Researcher: The target is maltose O-acetyltransferase from Vibrio, and the binder is a 66-residue minibinder.

Target sequence: MAWGRFEVVCPENVKFGNNLTINPGVYLNAATTLTIGDNVALSAGSKIITTSLKDDGMESKMHVNNPVIIGSNVQIGAGAIVLSGVNIGDHVIVAAGSVVTKDIPSNSVVAGCPAKKIRDLNL

Starting binder: DRIEEIAREVKEEAQKKFGKDVEVDLRMDDNGQVTVRIEAPRGSSPELLQFAREMATEMREKLRAQ

Computed backbone of the complex, before any changes:
Amino acid sequence: MAWGRFEVVCPENVKFGNNLTINPGVYLNAATTLTIGDNVALSAGSKIITTSLKDDGMESKMHVNNPVIIGSNVQIGAGAIVLSGVNIGDHVIVAAGSVVTKDIPSNSVVAGCPAKKIRDLNL
Amino acid sequence: DRIEEIAREVKEEAQKKFGKDVEVDLRMDDNGQVTVRIEAPRGSSPELLQFAREMATEMREKLRAQ
């Protein structure tokens, strides 16, 4: 029957522009604001998460929410994970399987866990 | 219960709007966070995300009106 699936927590907090592509297995956790620009592709199994556990030595197991912003002309590679509070600029490729823990400037290709810039994007 | 009734209505509305092969499962946790799981043929993802946004908003409004 269905061959594509995605899941969204708090979809009312997702803002998105034109030409968004969501592939199967995508998970969007918008416990707080998730903003996505134009011409963004979320490849299969990628995840964008606006929540994390409070870093108090795991005393409380409480959640902390930090917004995520993704610009325009961005590809989030298959199985990549974007963590809370990350701002991704325009013209960015996040390689498959990467874990993005810090902001990514525009015109970047990043890869790895944690993701690091490996080159400029050719514009 | 009320949440289950709303979820059933959302599932039915999704099938009317997008076809019988579409499943939209909506639930709410104790903190009022709405989660929407969508199963659909490829090609309708932005429209289904927009639908999910609208249904989550409507669910909150219906529960708040009580």

Where do they meet?

Modeller: All structures and binding effects here are computed, not measured. The binder's second strand pairs with the target's backbone from Gly4 to Cys10, while its second helix lies against target Phe6, Val8, Pro11, Phe16 and Ile22. Each variant makes swaps in the parent, the best binder so far.

Researcher: What would you expect from glutamine 33 to glutamate, threonine 35 to isoleucine and phenylalanine 51 to leucine? Gln33 touches target Cys10, Thr35 meets Glu7 and Val9, and Phe51 has no lasting contact.

Modeller: Expect weaker binding, likely. Ile35 keeps the same partners and Glu33 adds target Val9, but binder Glu39 loses its salt bridge to target Arg5, which may outweigh the added packing.

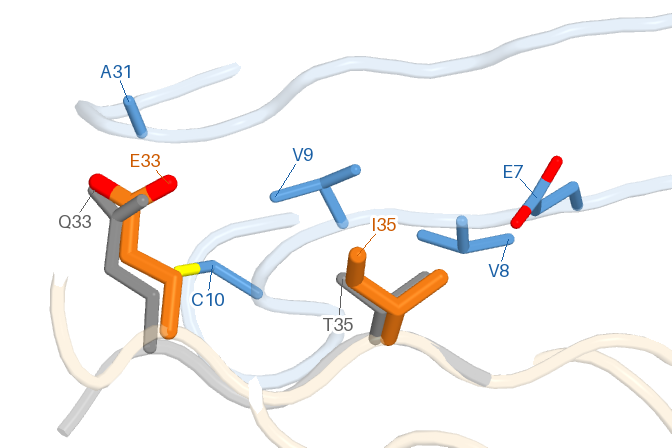
Threonine 35 to isoleucine and glutamine 33 to glutamate near target Glu7, Val9 and Cys10, with old side chains gray, new ones orange and target residues blue. These views use one predicted model apiece and draw its polar contacts as dashes; the description keeps to bonds found in a majority of the models.

Researcher: Are glutamine 15 to histidine, glutamine 33 to glutamate and proline 41 to aspartate expected to increase affinity? Gln15 is off the interface, Gln33 touches target Cys10, and Pro41 rests on target Trp3.

Modeller: No; a decrease is expected. Glu33 retains its contact, but Asp41 only grazes the target's first four residues. A charged carboxylate probably suits the tryptophan less than proline's nonpolar ring does.

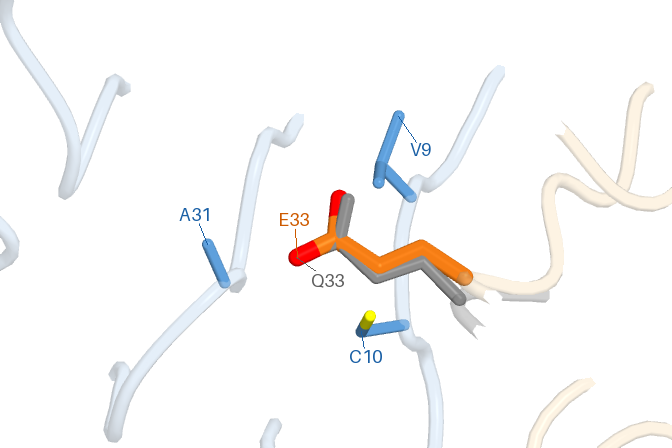
Glutamine 33 to glutamate, beside target Val9, Cys10 and Ala31.

Researcher: Could arginine 37 to methionine, alanine 40 to glycine and alanine 52 to leucine cost some grip? Arg37 brushes target Arg5 through Glu7, Ala40 pairs with target Gly4, and Ala52 sits on target Pro11.

Modeller: Yes, the predicted grip loosens greatly. Gly40 and Leu52 keep those contacts, while Met37 settles against target Arg5, which loses its bridge to binder Glu39. Glycine's flexibility or leucine's bulk could also contribute.

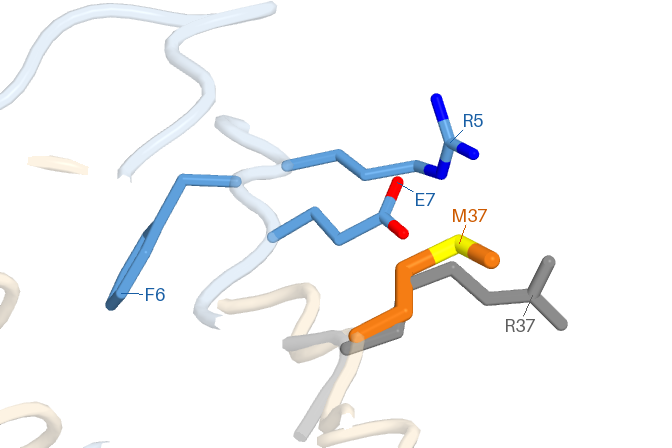
Arginine 37 to methionine, beside target Arg5, Phe6 and Glu7.

Researcher: What about glutamate 39 to isoleucine, arginine 42 to alanine and serine 45 to lysine? Glu39 bridges to target Arg5, Arg42 skims Trp3, and Ser45 hydrogen-bonds to the target's backbone at Ile22.

Modeller: Expect weaker binding. Ile39 touches target Arg5 and Glu7 without a charge to pair, and Lys45 leaves Ile22. The binder shifts, so target Cys10 pairs with binder Val36 instead of Val34. The lost polar contacts may have helped hold the alignment.

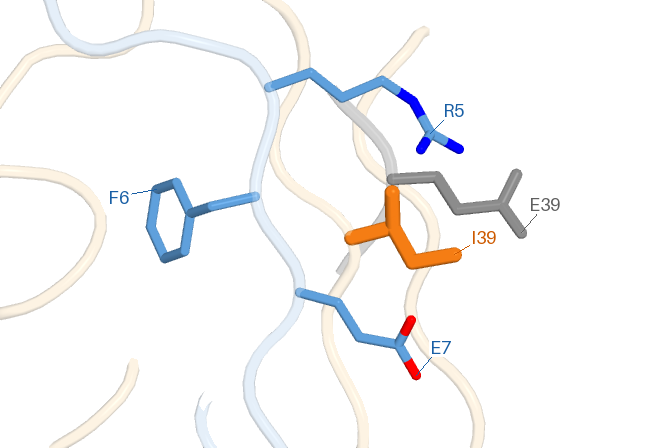
Glutamate 39 to isoleucine near target Arg5, Phe6 and Glu7, with the old binder overlaid on the new pose.

Researcher: Should valine 36 to methionine, proline 41 to arginine and leucine 49 to phenylalanine raise affinity? Val36 pairs with target Val8 and touches Pro11, Pro41 meets target Trp3, and Leu49 nestles among target Phe6, Val8, Phe16 and Ile22.

Modeller: No; a large decrease is expected. The binder cannot be placed reliably, so its contacts are unknown. Larger side chains at 36 and 49 may overcrowd the hydrophobic patch.

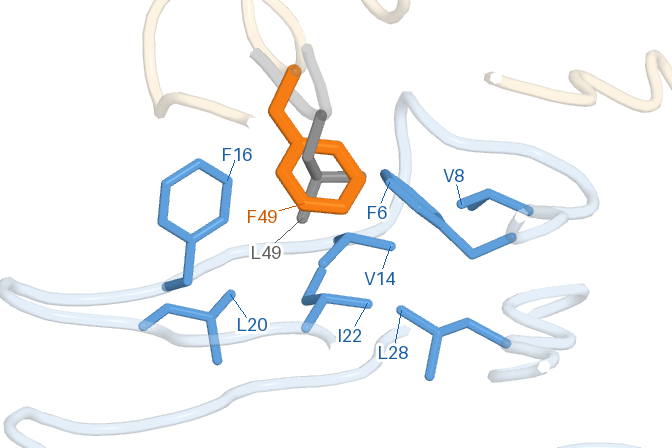
Leucine 49 to phenylalanine, with target Phe6, Val8, Phe16 and Ile22.

Researcher: Could valine 34 to leucine, isoleucine 38 to glutamine and leucine 49 to threonine loosen the hold? Val34 pairs with target Cys10, Ile38 pairs with and leans on target Phe6, and Leu49 occupies that patch.

Modeller: Yes, the modelled hold is far looser, and no dependable arrangement emerges. Glutamine and threonine put polar groups where hydrocarbon meets hydrocarbon in the parent, and burying them is probably costly.

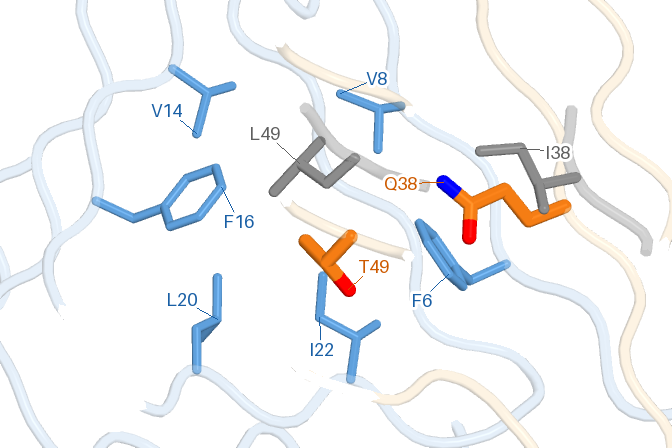
Leucine 49 to threonine and isoleucine 38 to glutamine, with target Phe6, Val8, Phe16 and Ile22.

Researcher: What would you expect from arginine 37 to phenylalanine, alanine 52 to glycine and arginine 53 to leucine? Arg37 grazes the target strand and Ala52 touches target Pro11. Arg53 lies across target Pro11 and Phe16, hydrogen-bonding to the Val14 backbone.

Modeller: Expect much weaker binding, with no trustworthy placement. Leucine's side chain cannot make arginine's hydrogen bond, and glycine removes a packing methyl group, so the helix plausibly loses its footing.

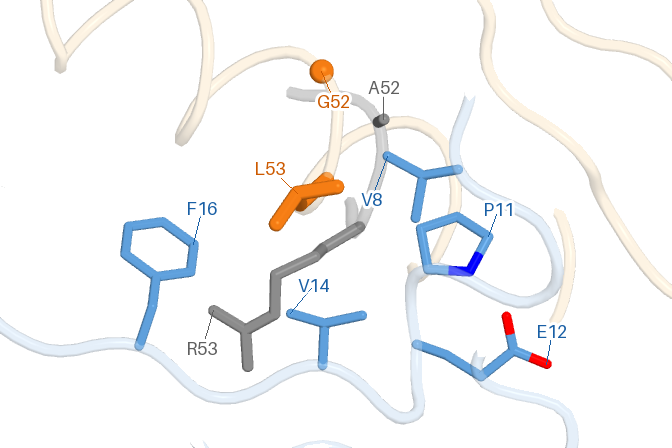
Arginine 53 to leucine and alanine 52 to glycine, with target Pro11, Val14 and Phe16.

Researcher: Is affinity expected to rise with valine 34 to alanine, leucine 48 to isoleucine and leucine 49 to methionine? Val34 pairs with target Cys10, Leu48 brushes target Phe6, and Leu49 sits in the patch.

Modeller: No; a large drop is expected. Ala34 keeps the pairing, Ile48 loses a faint contact, and Met49 even adds target Val14. These contacts do not explain so large a change.

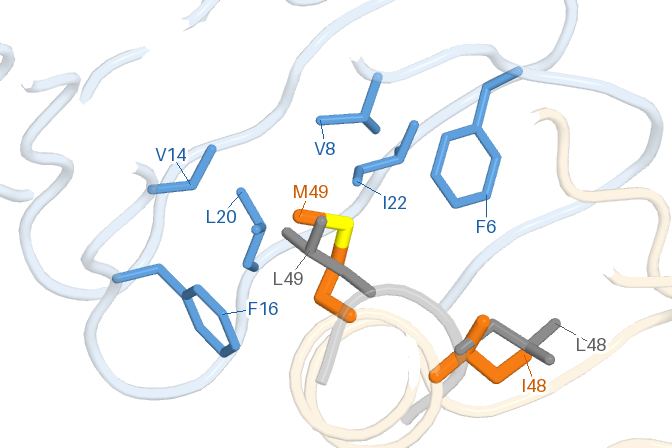
Leucine 49 to methionine and leucine 48 to isoleucine, with target Phe6, Val14 and Phe16.

Researcher: Could lysine 11 to glutamate, glutamate 39 to aspartate and arginine 42 to aspartate cost grip? Lys11 is off the interface, Glu39 bridges to target Arg5, and Arg42 skims target Trp3.

Modeller: Yes, the predicted grip loosens. Asp39 preserves the bridge and Asp42 still skims the tryptophan, so the contacts offer no clear cause. The binder's more negative charge might matter.

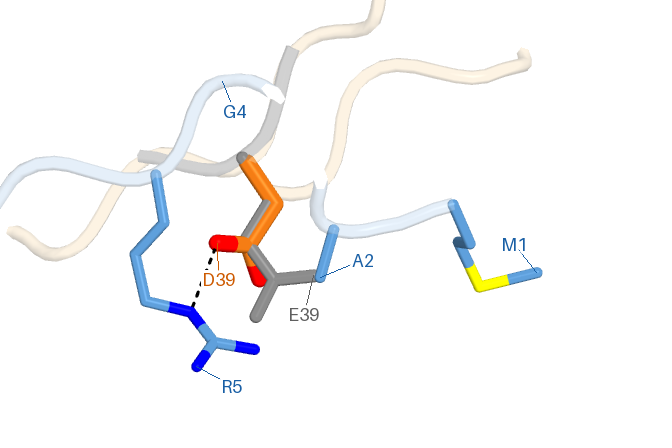
Glutamate 39 to aspartate, near target Gly4 and Arg5.

Researcher: What should follow from aspartate 29 to asparagine, proline 46 to glycine and threonine 57 to isoleucine? Asp29 has no stable contact, Pro46 grazes target Phe16 and Leu20, and Thr57 just reaches target Glu12.

Modeller: Expect stronger binding, probably, and all three swaps enter the new parent. Ile57 now rests against target Glu12, and binder Ser45 adds target Thr21, while contacts at 29 and 46 are unchanged. Isoleucine may cover the glutamate's carbon stem better, though no variant isolates it.

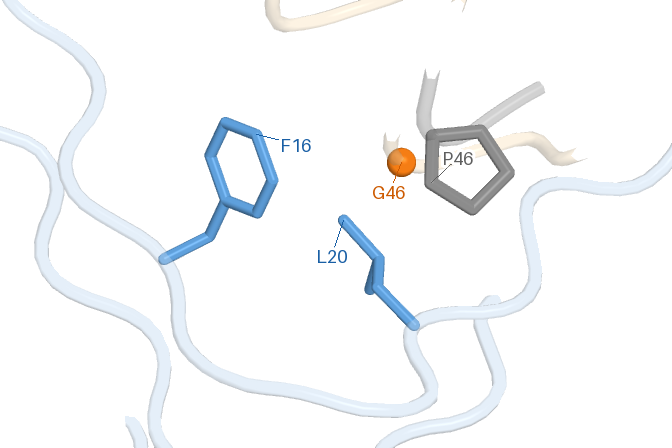
Proline 46 to glycine, near target Phe16 and Leu20.

Researcher: On this parent, should arginine 37 to asparagine, serine 45 to tryptophan and arginine 53 to tyrosine increase affinity? Arg37 brushes target Phe6 and Glu7, while Ser45 and Arg53 hydrogen-bond to the target's backbone at Ile22 and Val14.

Modeller: No; a decrease is expected. Trp45 spreads over target Gly4 to Phe6 and Ile22 to Pro24, and Asn37 meets Glu7. However, Tyr53 touches only target Glu12, which binder Ile57 leaves, and both hydrogen bonds vanish. The broader contact apparently fails to compensate.

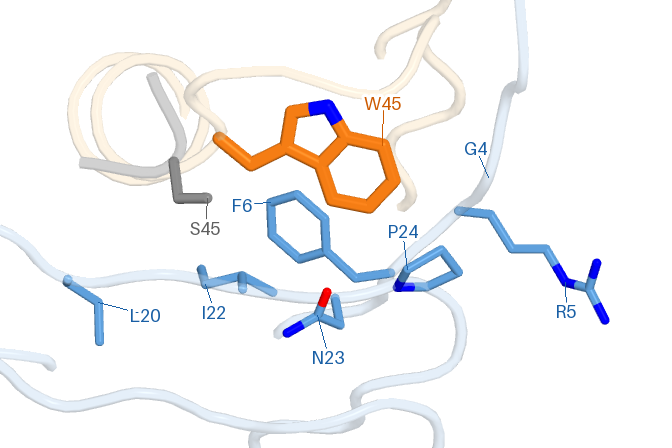
Serine 45 to tryptophan, with target Arg5, Phe6, Ile22 and Pro24.

Researcher: Could leucine 48 to tryptophan, leucine 49 to alanine and arginine 53 to isoleucine weaken the grip? Leu48 now touches target Phe6; Leu49, target Val8, Phe16 and Ile22; and Arg53, target Pro11, Val14 and Phe16.

Modeller: Yes, the computed grip loosens sharply. Trp48 stays on target Phe6, but Ala49 reaches only Phe16, and Ile53 keeps the packing without the Val14 bond. Alanine probably leaves the patch underfilled.

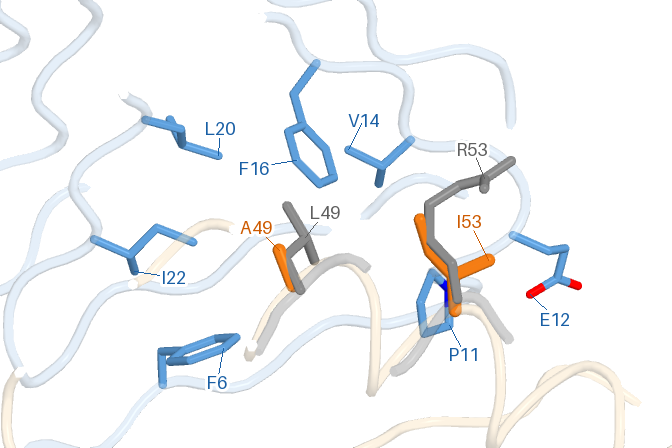
Leucine 49 to alanine and arginine 53 to isoleucine, with target Pro11, Val14, Phe16 and Ile22.

Researcher: What do you expect from arginine 27 to isoleucine, glutamine 33 to isoleucine and threonine 35 to valine? Here Arg27 has no lasting contact, Gln33 touches target Val9 and Cys10, and Thr35 meets target Glu7.

Modeller: Expect weaker binding, likely. Val35 adds target Val9 and Ile27 stays uninvolved, but Ile33 hardly reaches its partners. Glutamine's longer side chain may fit that spot better.

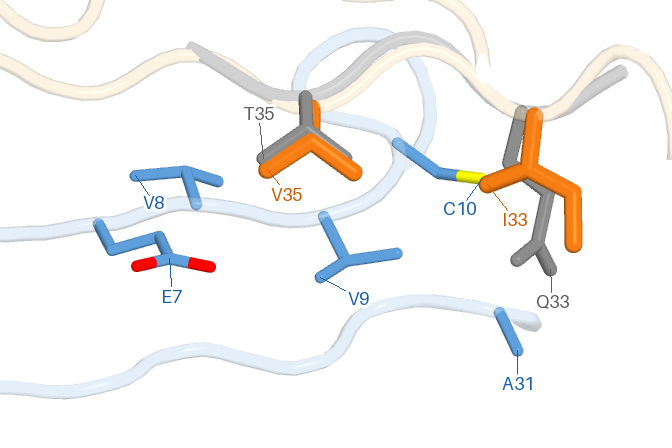
Threonine 35 to valine and glutamine 33 to isoleucine, beside target Glu7, Val9 and Cys10.

Researcher: Are leucine 49 to methionine, arginine 53 to lysine and alanine 56 to glycine expected to improve affinity? Leu49 occupies the patch, Arg53 spans target Pro11, Val14 and Phe16, and Ala56 touches Pro11.

Modeller: No; a decrease is expected. Met49 reaches more target residues but leaves Val8, and Lys53 keeps the Val14 bond while trading Phe16 for Glu12. Binder Gly56 and Ala52 no longer sit snugly on target Pro11, suggesting a less well seated helix.

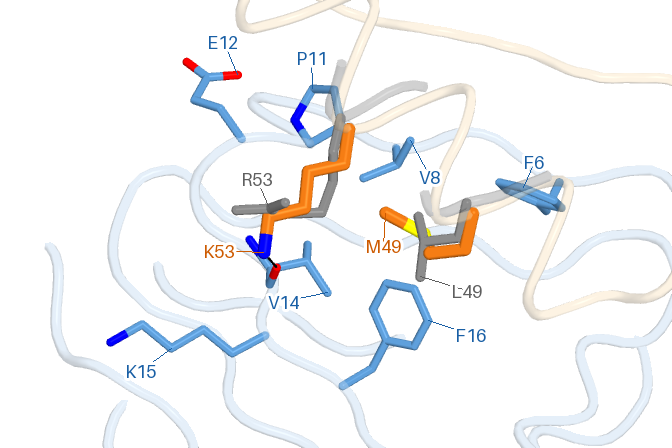
Leucine 49 to methionine and arginine 53 to lysine, with target Val8, Pro11, Val14 and Phe16.

Researcher: Could glutamate 23 to aspartate, asparagine 31 to arginine and threonine 35 to isoleucine cost grip? Of these, only Thr35 has a steady contact, with target Glu7.

Modeller: No, the predicted grip tightens, and this variant becomes the parent. Arg31 lies against target His63 and hydrogen-bonds to it, Ile35 adds target Val9, and Asp23 stays uninvolved. Arginine's reach may help, since Ile35 also appears in an earlier variant with weaker predicted binding, but the swaps cannot be separated.

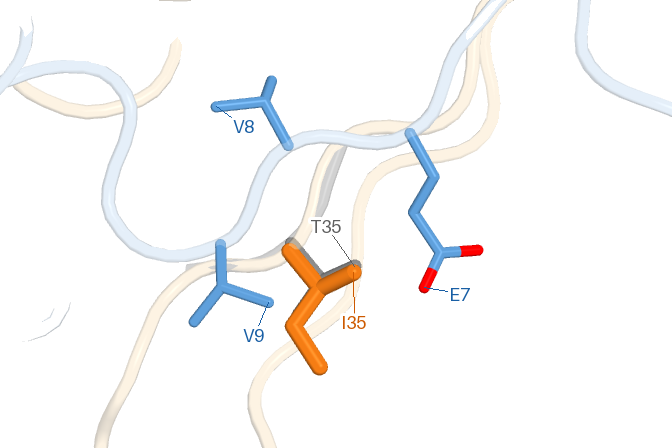
Threonine 35 to isoleucine, beside target Glu7, Val8 and Val9.

Researcher: What would you expect from glutamine 15 to histidine, glutamine 33 to glutamate and glutamate 39 to aspartate? Gln15 is off the interface, Gln33 touches target Val9 and Cys10, and Glu39 now rests on target Gly4.

Modeller: Expect roughly unchanged binding, so the parent stays. His15 remains uninvolved, Glu33 keeps both partners, and Asp39 only brushes target Trp3 to Arg5. With no salt bridge at 39 in this parent, there may be little to lose.

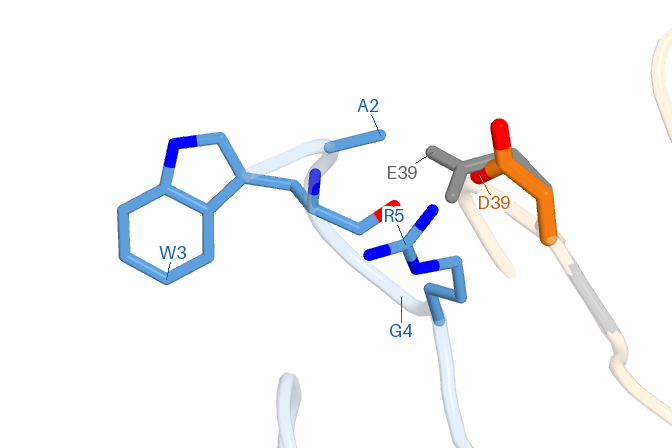
Glutamate 39 to aspartate, near target Trp3, Gly4 and Arg5.

Researcher: Which design comes out best overall?

Modeller: The current parent, carrying Asp23, Asn29, Arg31, Ile35, Gly46 and Ile57, is predicted to bind far better than the start, with a confidently modelled interface.

Its sequence: DRIEEIAREVKEEAQKKFGKDVDVDLRMNDRGQVIVRIEAPRGSSGELLQFAREMAIEMREKLRAQ

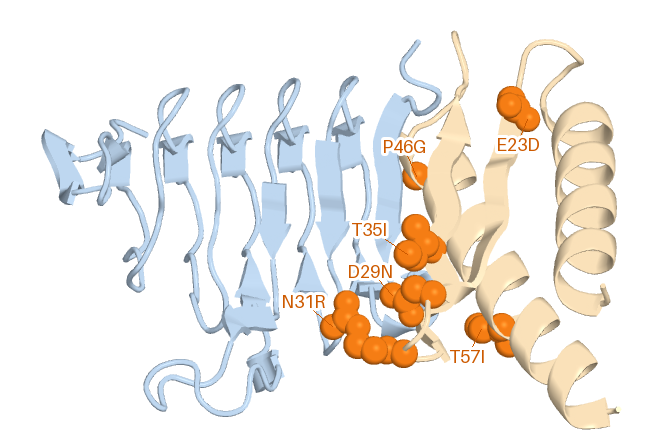
The final complex, with the target pale blue, the binder pale orange and side chains that differ from the start as orange spheres.

Researcher: So what does this target want from a binder?

Modeller: The predictions favor a strand whose Val34, Val36 and Ile38 pair with the target's backbone, beside a helix that sets Leu49 among target Phe6, Val8, Phe16 and Ile22. They favor small alanines at 52 and 56 against target Pro11, Ser45 and Arg53 hydrogen-bonding to the target's backbone, and Arg60 bridging to target Glu12. At the edges, they suggest a long hydrogen-bond donor at 31 for target His63, and isoleucines at 35 and 57 for extra packing.

They disfavor variants that replace Leu49 with something smaller, larger, polar or more flexible, replace Arg53 or Ala52, enlarge Ser45, make Ile38 polar or put a charge at 41. Because the swaps come in groups, each preference is an inference.